Researcher: The binder covers a patch of a peptidylprolyl isomerase where aromatic and aliphatic side chains lie among loops and charged residues. It is a nanobody, numbered sequentially rather than by an antibody scheme.

The target is: MGVTKETITPGNGTNYPKPGDTVTMHYTGTLENGKKFDSSRDRNEYFVTKIGVGKVIKGWDEGVPQMSLGERAKLTITPDYGYGAAGVGNGLIPGNATLIFDVELIKIN

The starting nanobody is: QVQLQESGGGLVQPGGSLRLSCAASGTSISSYGFGWYRQAPGKERELVASINILDWIYYAESVEGRFTISRDNVKNTLYLQMNSLKPEDTAMYYCRDFLYLSWGQGTQVTVSS

This is the structural model for those sequences.
Amino acid sequence: MGVTKETITPGNGTNYPKPGDTVTMHYTGTLENGKKFDSSRDRNEYFVTKIGVGKVIKGWDEGVPQMSLGERAKLTITPDYGYGAAGVGNGLIPGNATLIFDVELIKIN
Amino acid sequence: QVQLQESGGGLVQPGGSLRLSCAASGTSISSYGFGWYRQAPGKERELVASINILDWIYYAESVEGRFTISRDNVKNTLYLQMNSLKPEDTAMYYCRDFLYLSWGQGTQVTVSS
């Protein structure tokens, strides 16, 4: 499985995003070695995107719909569900990197 | 540290276009995320458009379809192309880097007939 979700704080267990929904999130992304590459929490502002429609990586599009409203979780994303052999950010995320996201689902729609 | 300098603002009639620039120094613009924000008188500063290190692009609902964020890695400059401008787009516009969390000085956009 290209994405694994480990719940940190349970959500409400009833409201899950569907493909095409707009989600409001916090995230902190790190490499396996613990190096942070990005965080909405550092900016003290939420990240908003449509989910399930290819606006973000596949690991998010498949992992975030498994979260219920209010949940905080760790998503572990294999390279093929991330940026593959190419990486991104001029090598800040290297090729074949596993990505770890500490995510929080704040709002659906 | 990164230094950010916005330019390209001005007075424009409704329906007009402007292209804002944010020249960055002290780092490569392609290595970080950036956002365009705006603040109208009496209102809080709001995120208008962003592109993060993951190349995920966000637009506020109020500008989607009219504004386009982009980078020019050769000139080390972030752009905001603003089309179909409306009076409610009147604001001071700022760019912000997402690594050092620096702000530029701002450039004024005024849309009025």
């Amino acid at each position: 499985m290209g994405v694994t979700k480990e719940t940190i704080t349970p959500g409400n267990g009833t409201n899950y995003p569907k493909p095409g929904d707009t989600v409001t999130m916090h995230y902190t992304g790190t490499l396996e070695n613990g190096k942070k590459f990005d965080s909405s929490r550092d900016r003290n502002e939420y990240f908003v995107t449509k989910i399930g429609v290819g606006k973000v990586i596949k690991g998010w599009d498949e992992g975030v719909p498994q979260m219920s409203l209010g949940e905080r979780a760790k998503l572990t994303i294999t390279p093929d569900y991330g940026y593959g052999a190419a990486g991104v950010g001029n090598g800040l995320i290297p090729g074949n990197a596993t990505l770890i996201f500490d995510v929080e689902l704040i709002k659906i729609n | 540290q990164v230094q950010l300098q916005e330019s390209g603002g001005g007075l424009v009639q409704p329906g007009g276009s402007l292209r804002l620039s944010c020249a960055a120094s002290g780092t490569s613009i392609s290595s970080y995320g950036f956002g365009w924000y705006r603040q109208a008188p009496g209102k809080e500063r709001e995120l208008v458009a962003s592109i993060n290190i993951l190349d995920w692009i966000y637009y506020a609902e109020s500008v989607e379809g009219r504004f386009t964020i982009s980078r020019d890695n050769v000139k080390n400059t972030l752009y905001l192309q603003m089309n179909s401008l409306k009076p409610e787009d009147t604001a001071m516009y700022y760019c912000r880097d997402f690594l050092y969390l620096s702000w530029g000085q701002g450039t004024q956009v005024t849309v009025s007939s």

Modeller: Every structure and outcome here is computed, so experiments could tell a different story.

Researcher: The binder's W56, in CDR2, packs against target F47, V56, I57, W60 and F101 and hydrogen-bonds to Y83. Does W56F raise binding?

Modeller: It doesn't; predicted binding falls sharply, and no reliable pose emerges. Phenylalanine is smaller and lacks the indole NH, so it probably loses both the snug fit and the hydrogen bond.

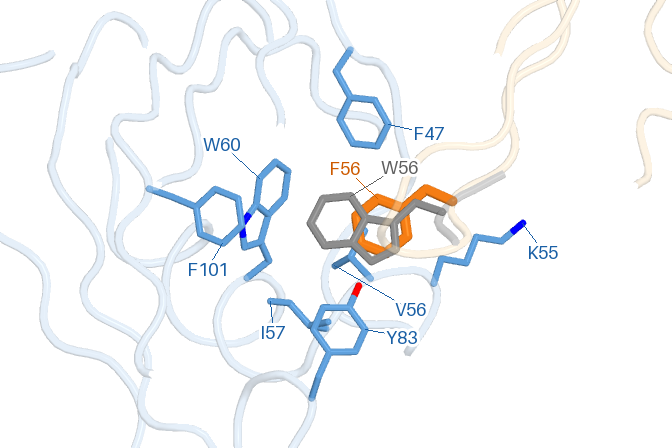
W56F beside target F47, V56, I57, W60, Y83 and F101, with the old side chain gray, the new one orange and target residues blue. These views use one predicted model apiece and draw its polar contacts as dashes; only those that persist from model to model count as bonds in the text.

Researcher: D55 in CDR2 only grazes target V88. Would ordering D55E give me a better binder?

Modeller: Yes, a better one by prediction. E55 packs against V88, probably because its extra methylene adds reach. The working design now carries D55E.

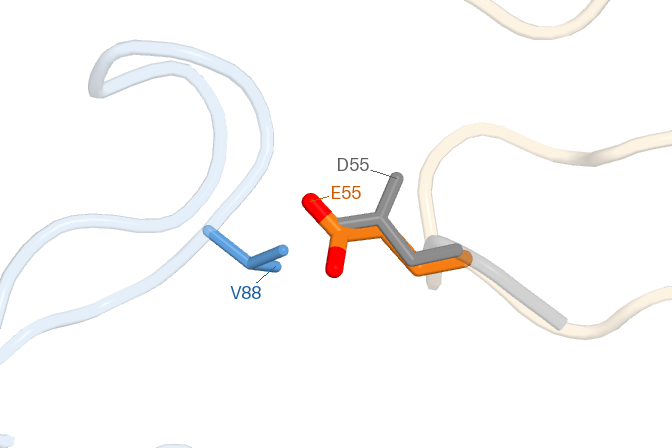
D55E beside target V88.

Researcher: R96 in CDR3 forms a salt bridge with target E45. Does R96Y strengthen or weaken the complex?

Modeller: It is predicted to weaken it greatly, leaving the docking uncertain. Tyrosine has no positive charge to offer E45, which likely explains the loss.

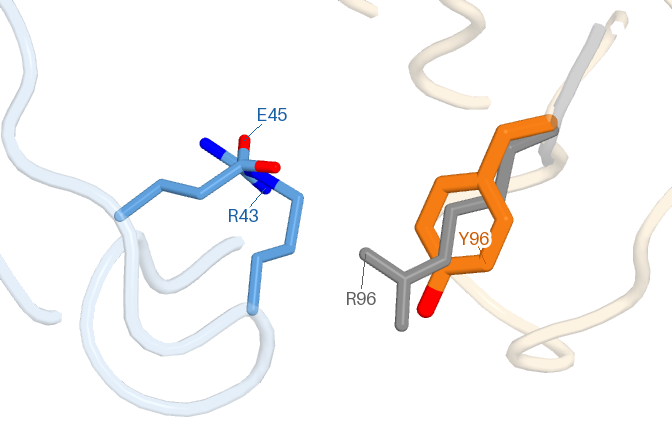
R96Y, laid onto the earlier design's pose, beside target R43 and E45.

Researcher: Y58 in CDR2 rests against target V48. Tell me whether Y58G raises binding.

Modeller: It doesn't; modelled binding drops steeply. Glycine scarcely reaches V48. Removing the side chain presumably gives up packing and may loosen the backbone.

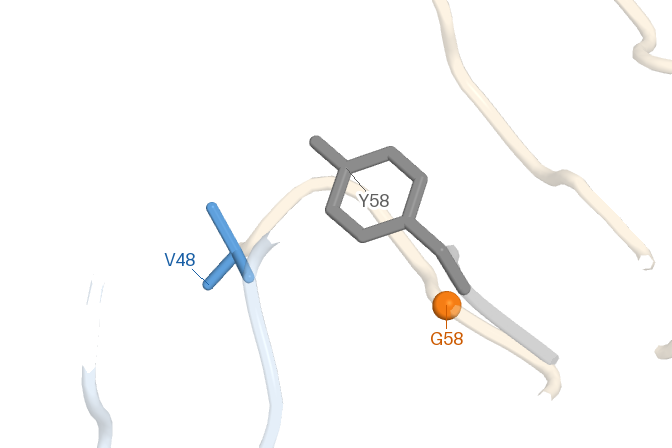
Y58G beside target V48.

Researcher: S30 in CDR1 brushes target N90, and L101 in CDR3 brushes target D42 and R43. Would S30F with L101T be a better binder to order?

Modeller: No, a much worse one is expected. Neither new residue keeps a steady hold on the target. Such light contacts hardly explain so large a loss, and neither edit can be singled out.

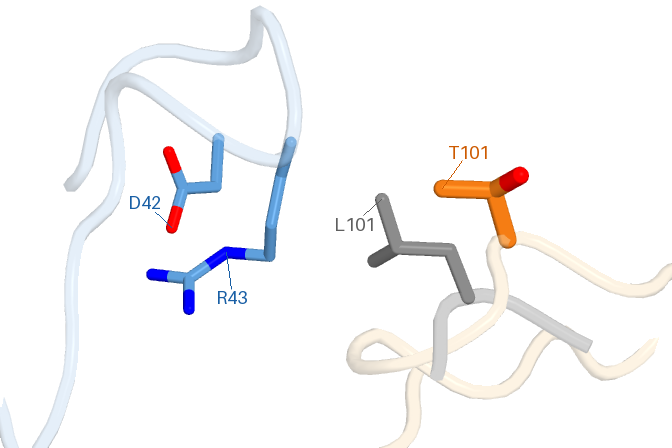
L101T beside target D42 and R43.

Researcher: L54 in CDR2 packs against target F37, Y83 and F101, with a backbone hydrogen bond to Y83. Does L54F strengthen or weaken the complex?

Modeller: It weakens it severely in the prediction, with no dependable pose. A rigid ring may not fit where branched leucine nestles among the target's aromatics.

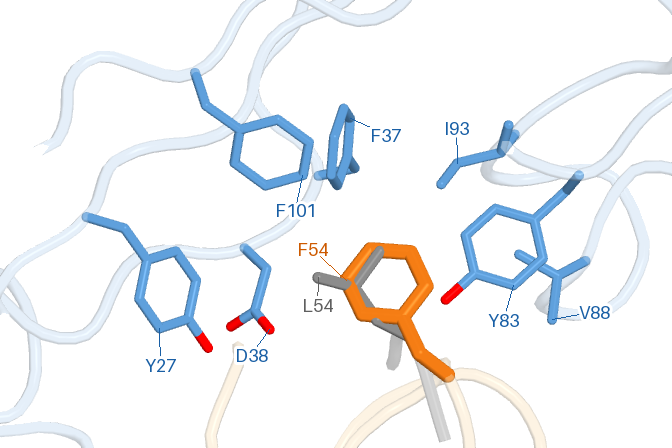
L54F beside target Y27, F37, D38, Y83 and F101.

Researcher: I53 in CDR2 lies against target F37, D38, G89 and L92. Does I53L raise binding?

Modeller: It doesn't; computed binding is about flat. Leucine packs against target L92 and I93 instead, apparently trading one set of contacts for a comparable one. The working design keeps I53.

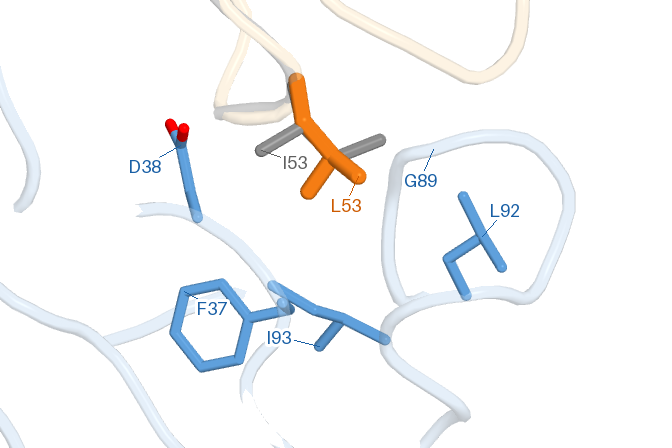
I53L beside target F37, D38, G89, L92 and I93.

Researcher: Back to the binder's Y58, which leans on target V48. Would Y58W give me a better binder?

Modeller: No, a far worse one is predicted. Tryptophan still packs against V48 and even hydrogen-bonds to its backbone, so the contacts don't account for this result.

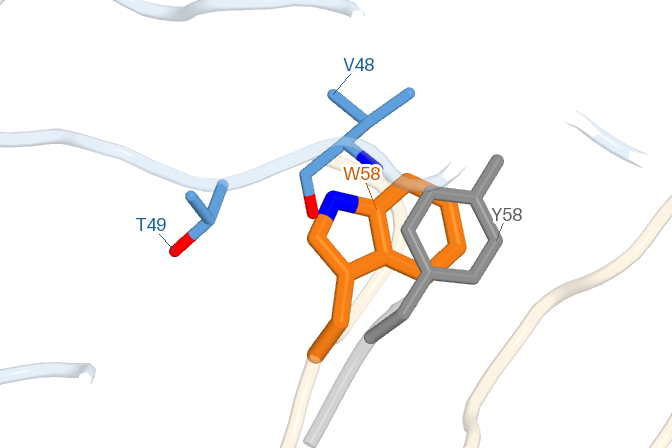
Y58W beside target V48 and T49.

Researcher: The binder's L54 sits among target F37, Y83 and F101, while F98 in CDR3 packs against target R43. Does L54F with F98L strengthen or weaken the complex?

Modeller: The modelled complex is much weaker, and its arrangement is uncertain. L54F does similar harm alone, so this says little about F98L.

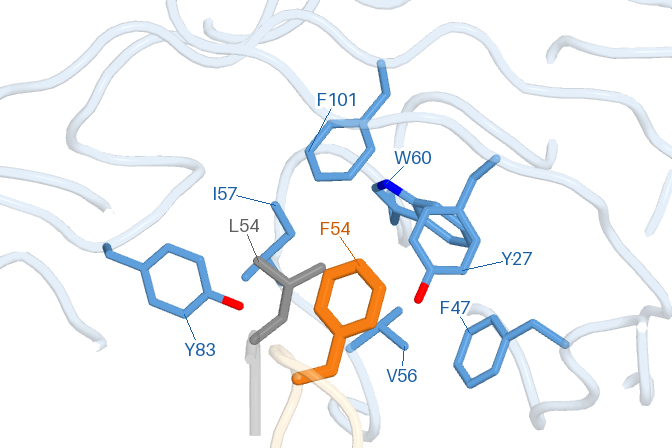
L54F beside target Y27, F47, W60, Y83 and F101.

Researcher: Take those same binder positions, facing the target's aromatics and R43. Does L54W with F98N raise binding?

Modeller: It doesn't; predicted binding is far lower, without a trustworthy pose. Tryptophan may crowd the pocket and asparagine may cover R43 poorly, but this variant cannot separate the two.

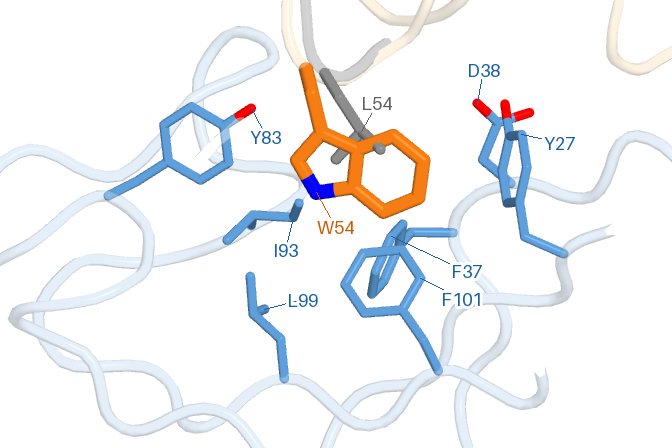
L54W, laid onto the earlier design's pose, beside target Y27, F37, Y83 and F101.

Researcher: S28 in CDR1 has no lasting target contact, while L54 packs into that aromatic cluster. Would ordering S28I with L54F get me a better binder?

Modeller: No, a much poorer one by prediction, again with no convincing placement. L54F could account for that, leaving the effect of S28I unknown.

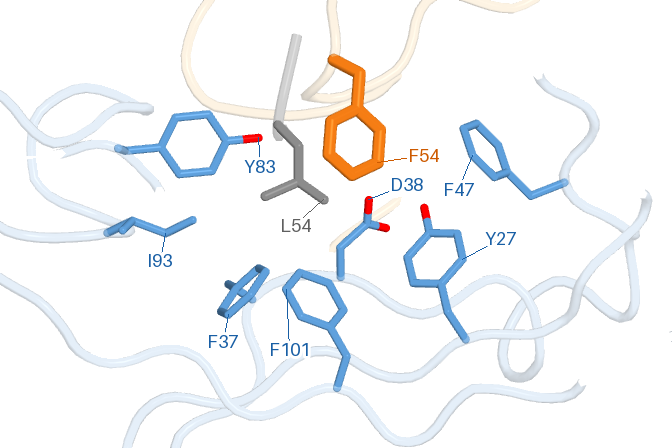
L54F beside target Y27, F37, F47, Y83 and F101.

Researcher: S31 in CDR1 just reaches target N90. Does S31T strengthen or weaken the complex?

Modeller: It is predicted to strengthen it. T31 hydrogen-bonds to N90 and packs against target L92, although the binder's I53 loses its contact with target G89. Threonine keeps a hydroxyl and adds a methyl, which plausibly suits this mixed polar and greasy loop. S31T joins the working design.

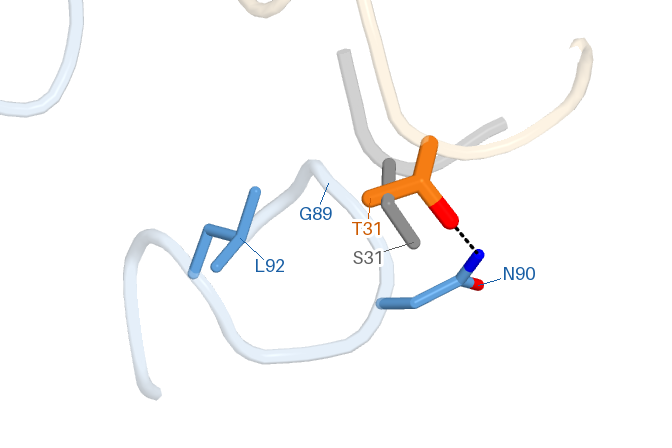
S31T beside target G89, N90 and L92.

Researcher: The binder's Y58 packs against target V48, and its F98 against target R43. Say whether Y58M with F98Y raises binding.

Modeller: It does, in the prediction. M58 contacts target F47 as well as V48, and Y98 stays against R43. Flexible methionine may fit a surface that glycine cannot cover and rigid tryptophan suits poorly, but neither edit can be credited alone. The working design takes both.

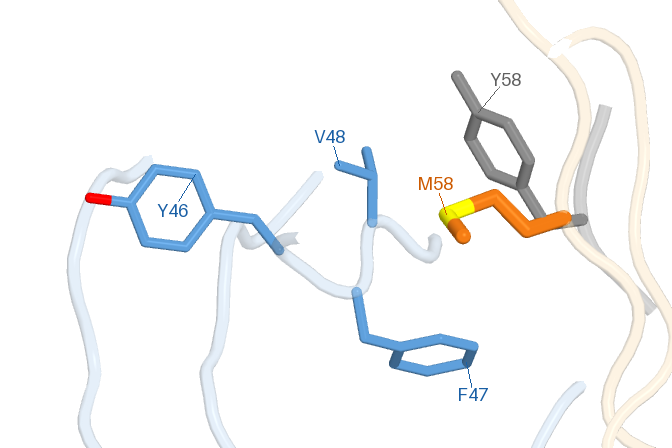
Y58M beside target Y46, F47 and V48.

Researcher: The binder's L99, in CDR3, makes no sustained target contact. Would L99E be a better binder to order?

Modeller: No, an equivalent one is expected. Glutamate doesn't engage the target either, which probably explains the indifference. The working design retains L99.

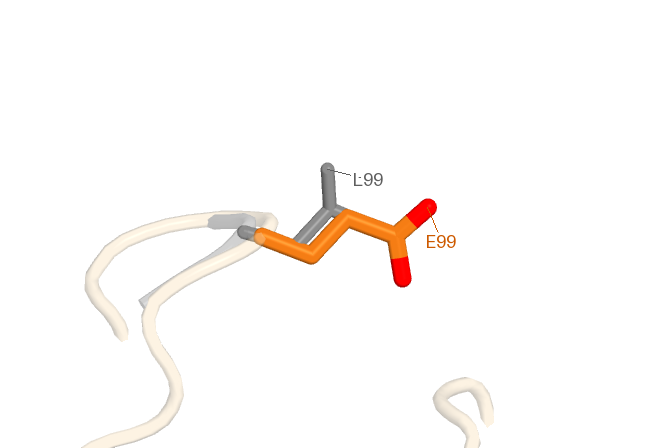
L99E, with no target residue close enough to be drawn.

Researcher: The binder's I53 now packs against target F37, D38 and L92. Does I53N strengthen or weaken the complex?

Modeller: It weakens the computed complex greatly, and the pose becomes doubtful. Since leucine is tolerated and similarly sized asparagine isn't, this spot probably needs a nonpolar side chain.

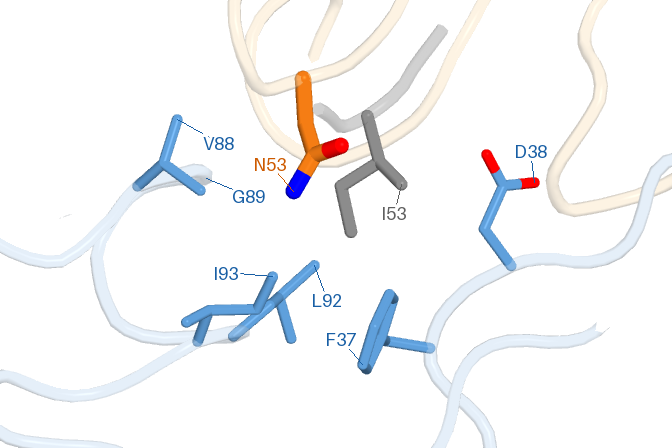
I53N, laid onto the earlier design's pose, beside target F37, D38 and L92.

Researcher: The binder's W56 fills the hollow lined by target F47, V56, I57, W60 and F101 and bonds to Y83. Does W56I raise binding?

Modeller: It doesn't; predicted binding falls a long way, with no credible pose. Like phenylalanine, isoleucine is hydrophobic but smaller and unable to make that hydrogen bond, suggesting that greasiness alone is insufficient.

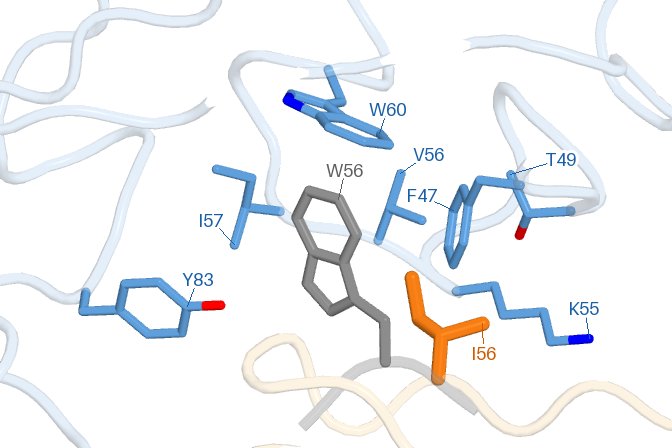
W56I beside target F47, V56, I57, W60 and Y83.

Researcher: Which design is best overall?

Modeller: The working design with S31T, D55E, Y58M and F98Y. It is predicted to bind far better than the start, with a confidently modelled interface.

Its sequence is: QVQLQESGGGLVQPGGSLRLSCAASGTSISTYGFGWYRQAPGKERELVASINILEWIMYAESVEGRFTISRDNVKNTLYLQMNSLKPEDTAMYYCRDYLYLSWGQGTQVTVSS

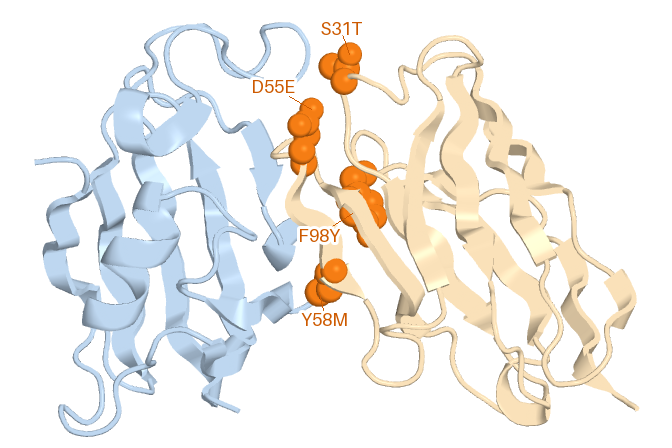
The whole final complex, with the target pale blue, the binder pale orange and side chains that differ from the start as orange spheres.

Researcher: What does this target want from a binder?

Modeller: The predictions favor a hydrophobic CDR2 core: tryptophan at 56 and leucine at 54 in the target's aromatic pocket, both hydrogen-bonded to its Y83, with isoleucine or leucine at 53. Around that core they favor glutamate at 55 against target V88, threonine at 31 against target N90 and L92, and arginine at 96 paired with target E45. Methionine at 58 and tyrosine at 98 are supported as a pair.

The modelled interface also includes hydrogen bonds from binder S30, Y37 and N52 to target N90, E45 and Y27 respectively, and a salt bridge from binder E64 to target K55, though no variant isolates their value.

On the binder, the predictions argue against shrinking W56, putting an aromatic ring at 54, making 53 polar, replacing R96 with tyrosine, using glycine or tryptophan at 58, and combining S30F with L101T.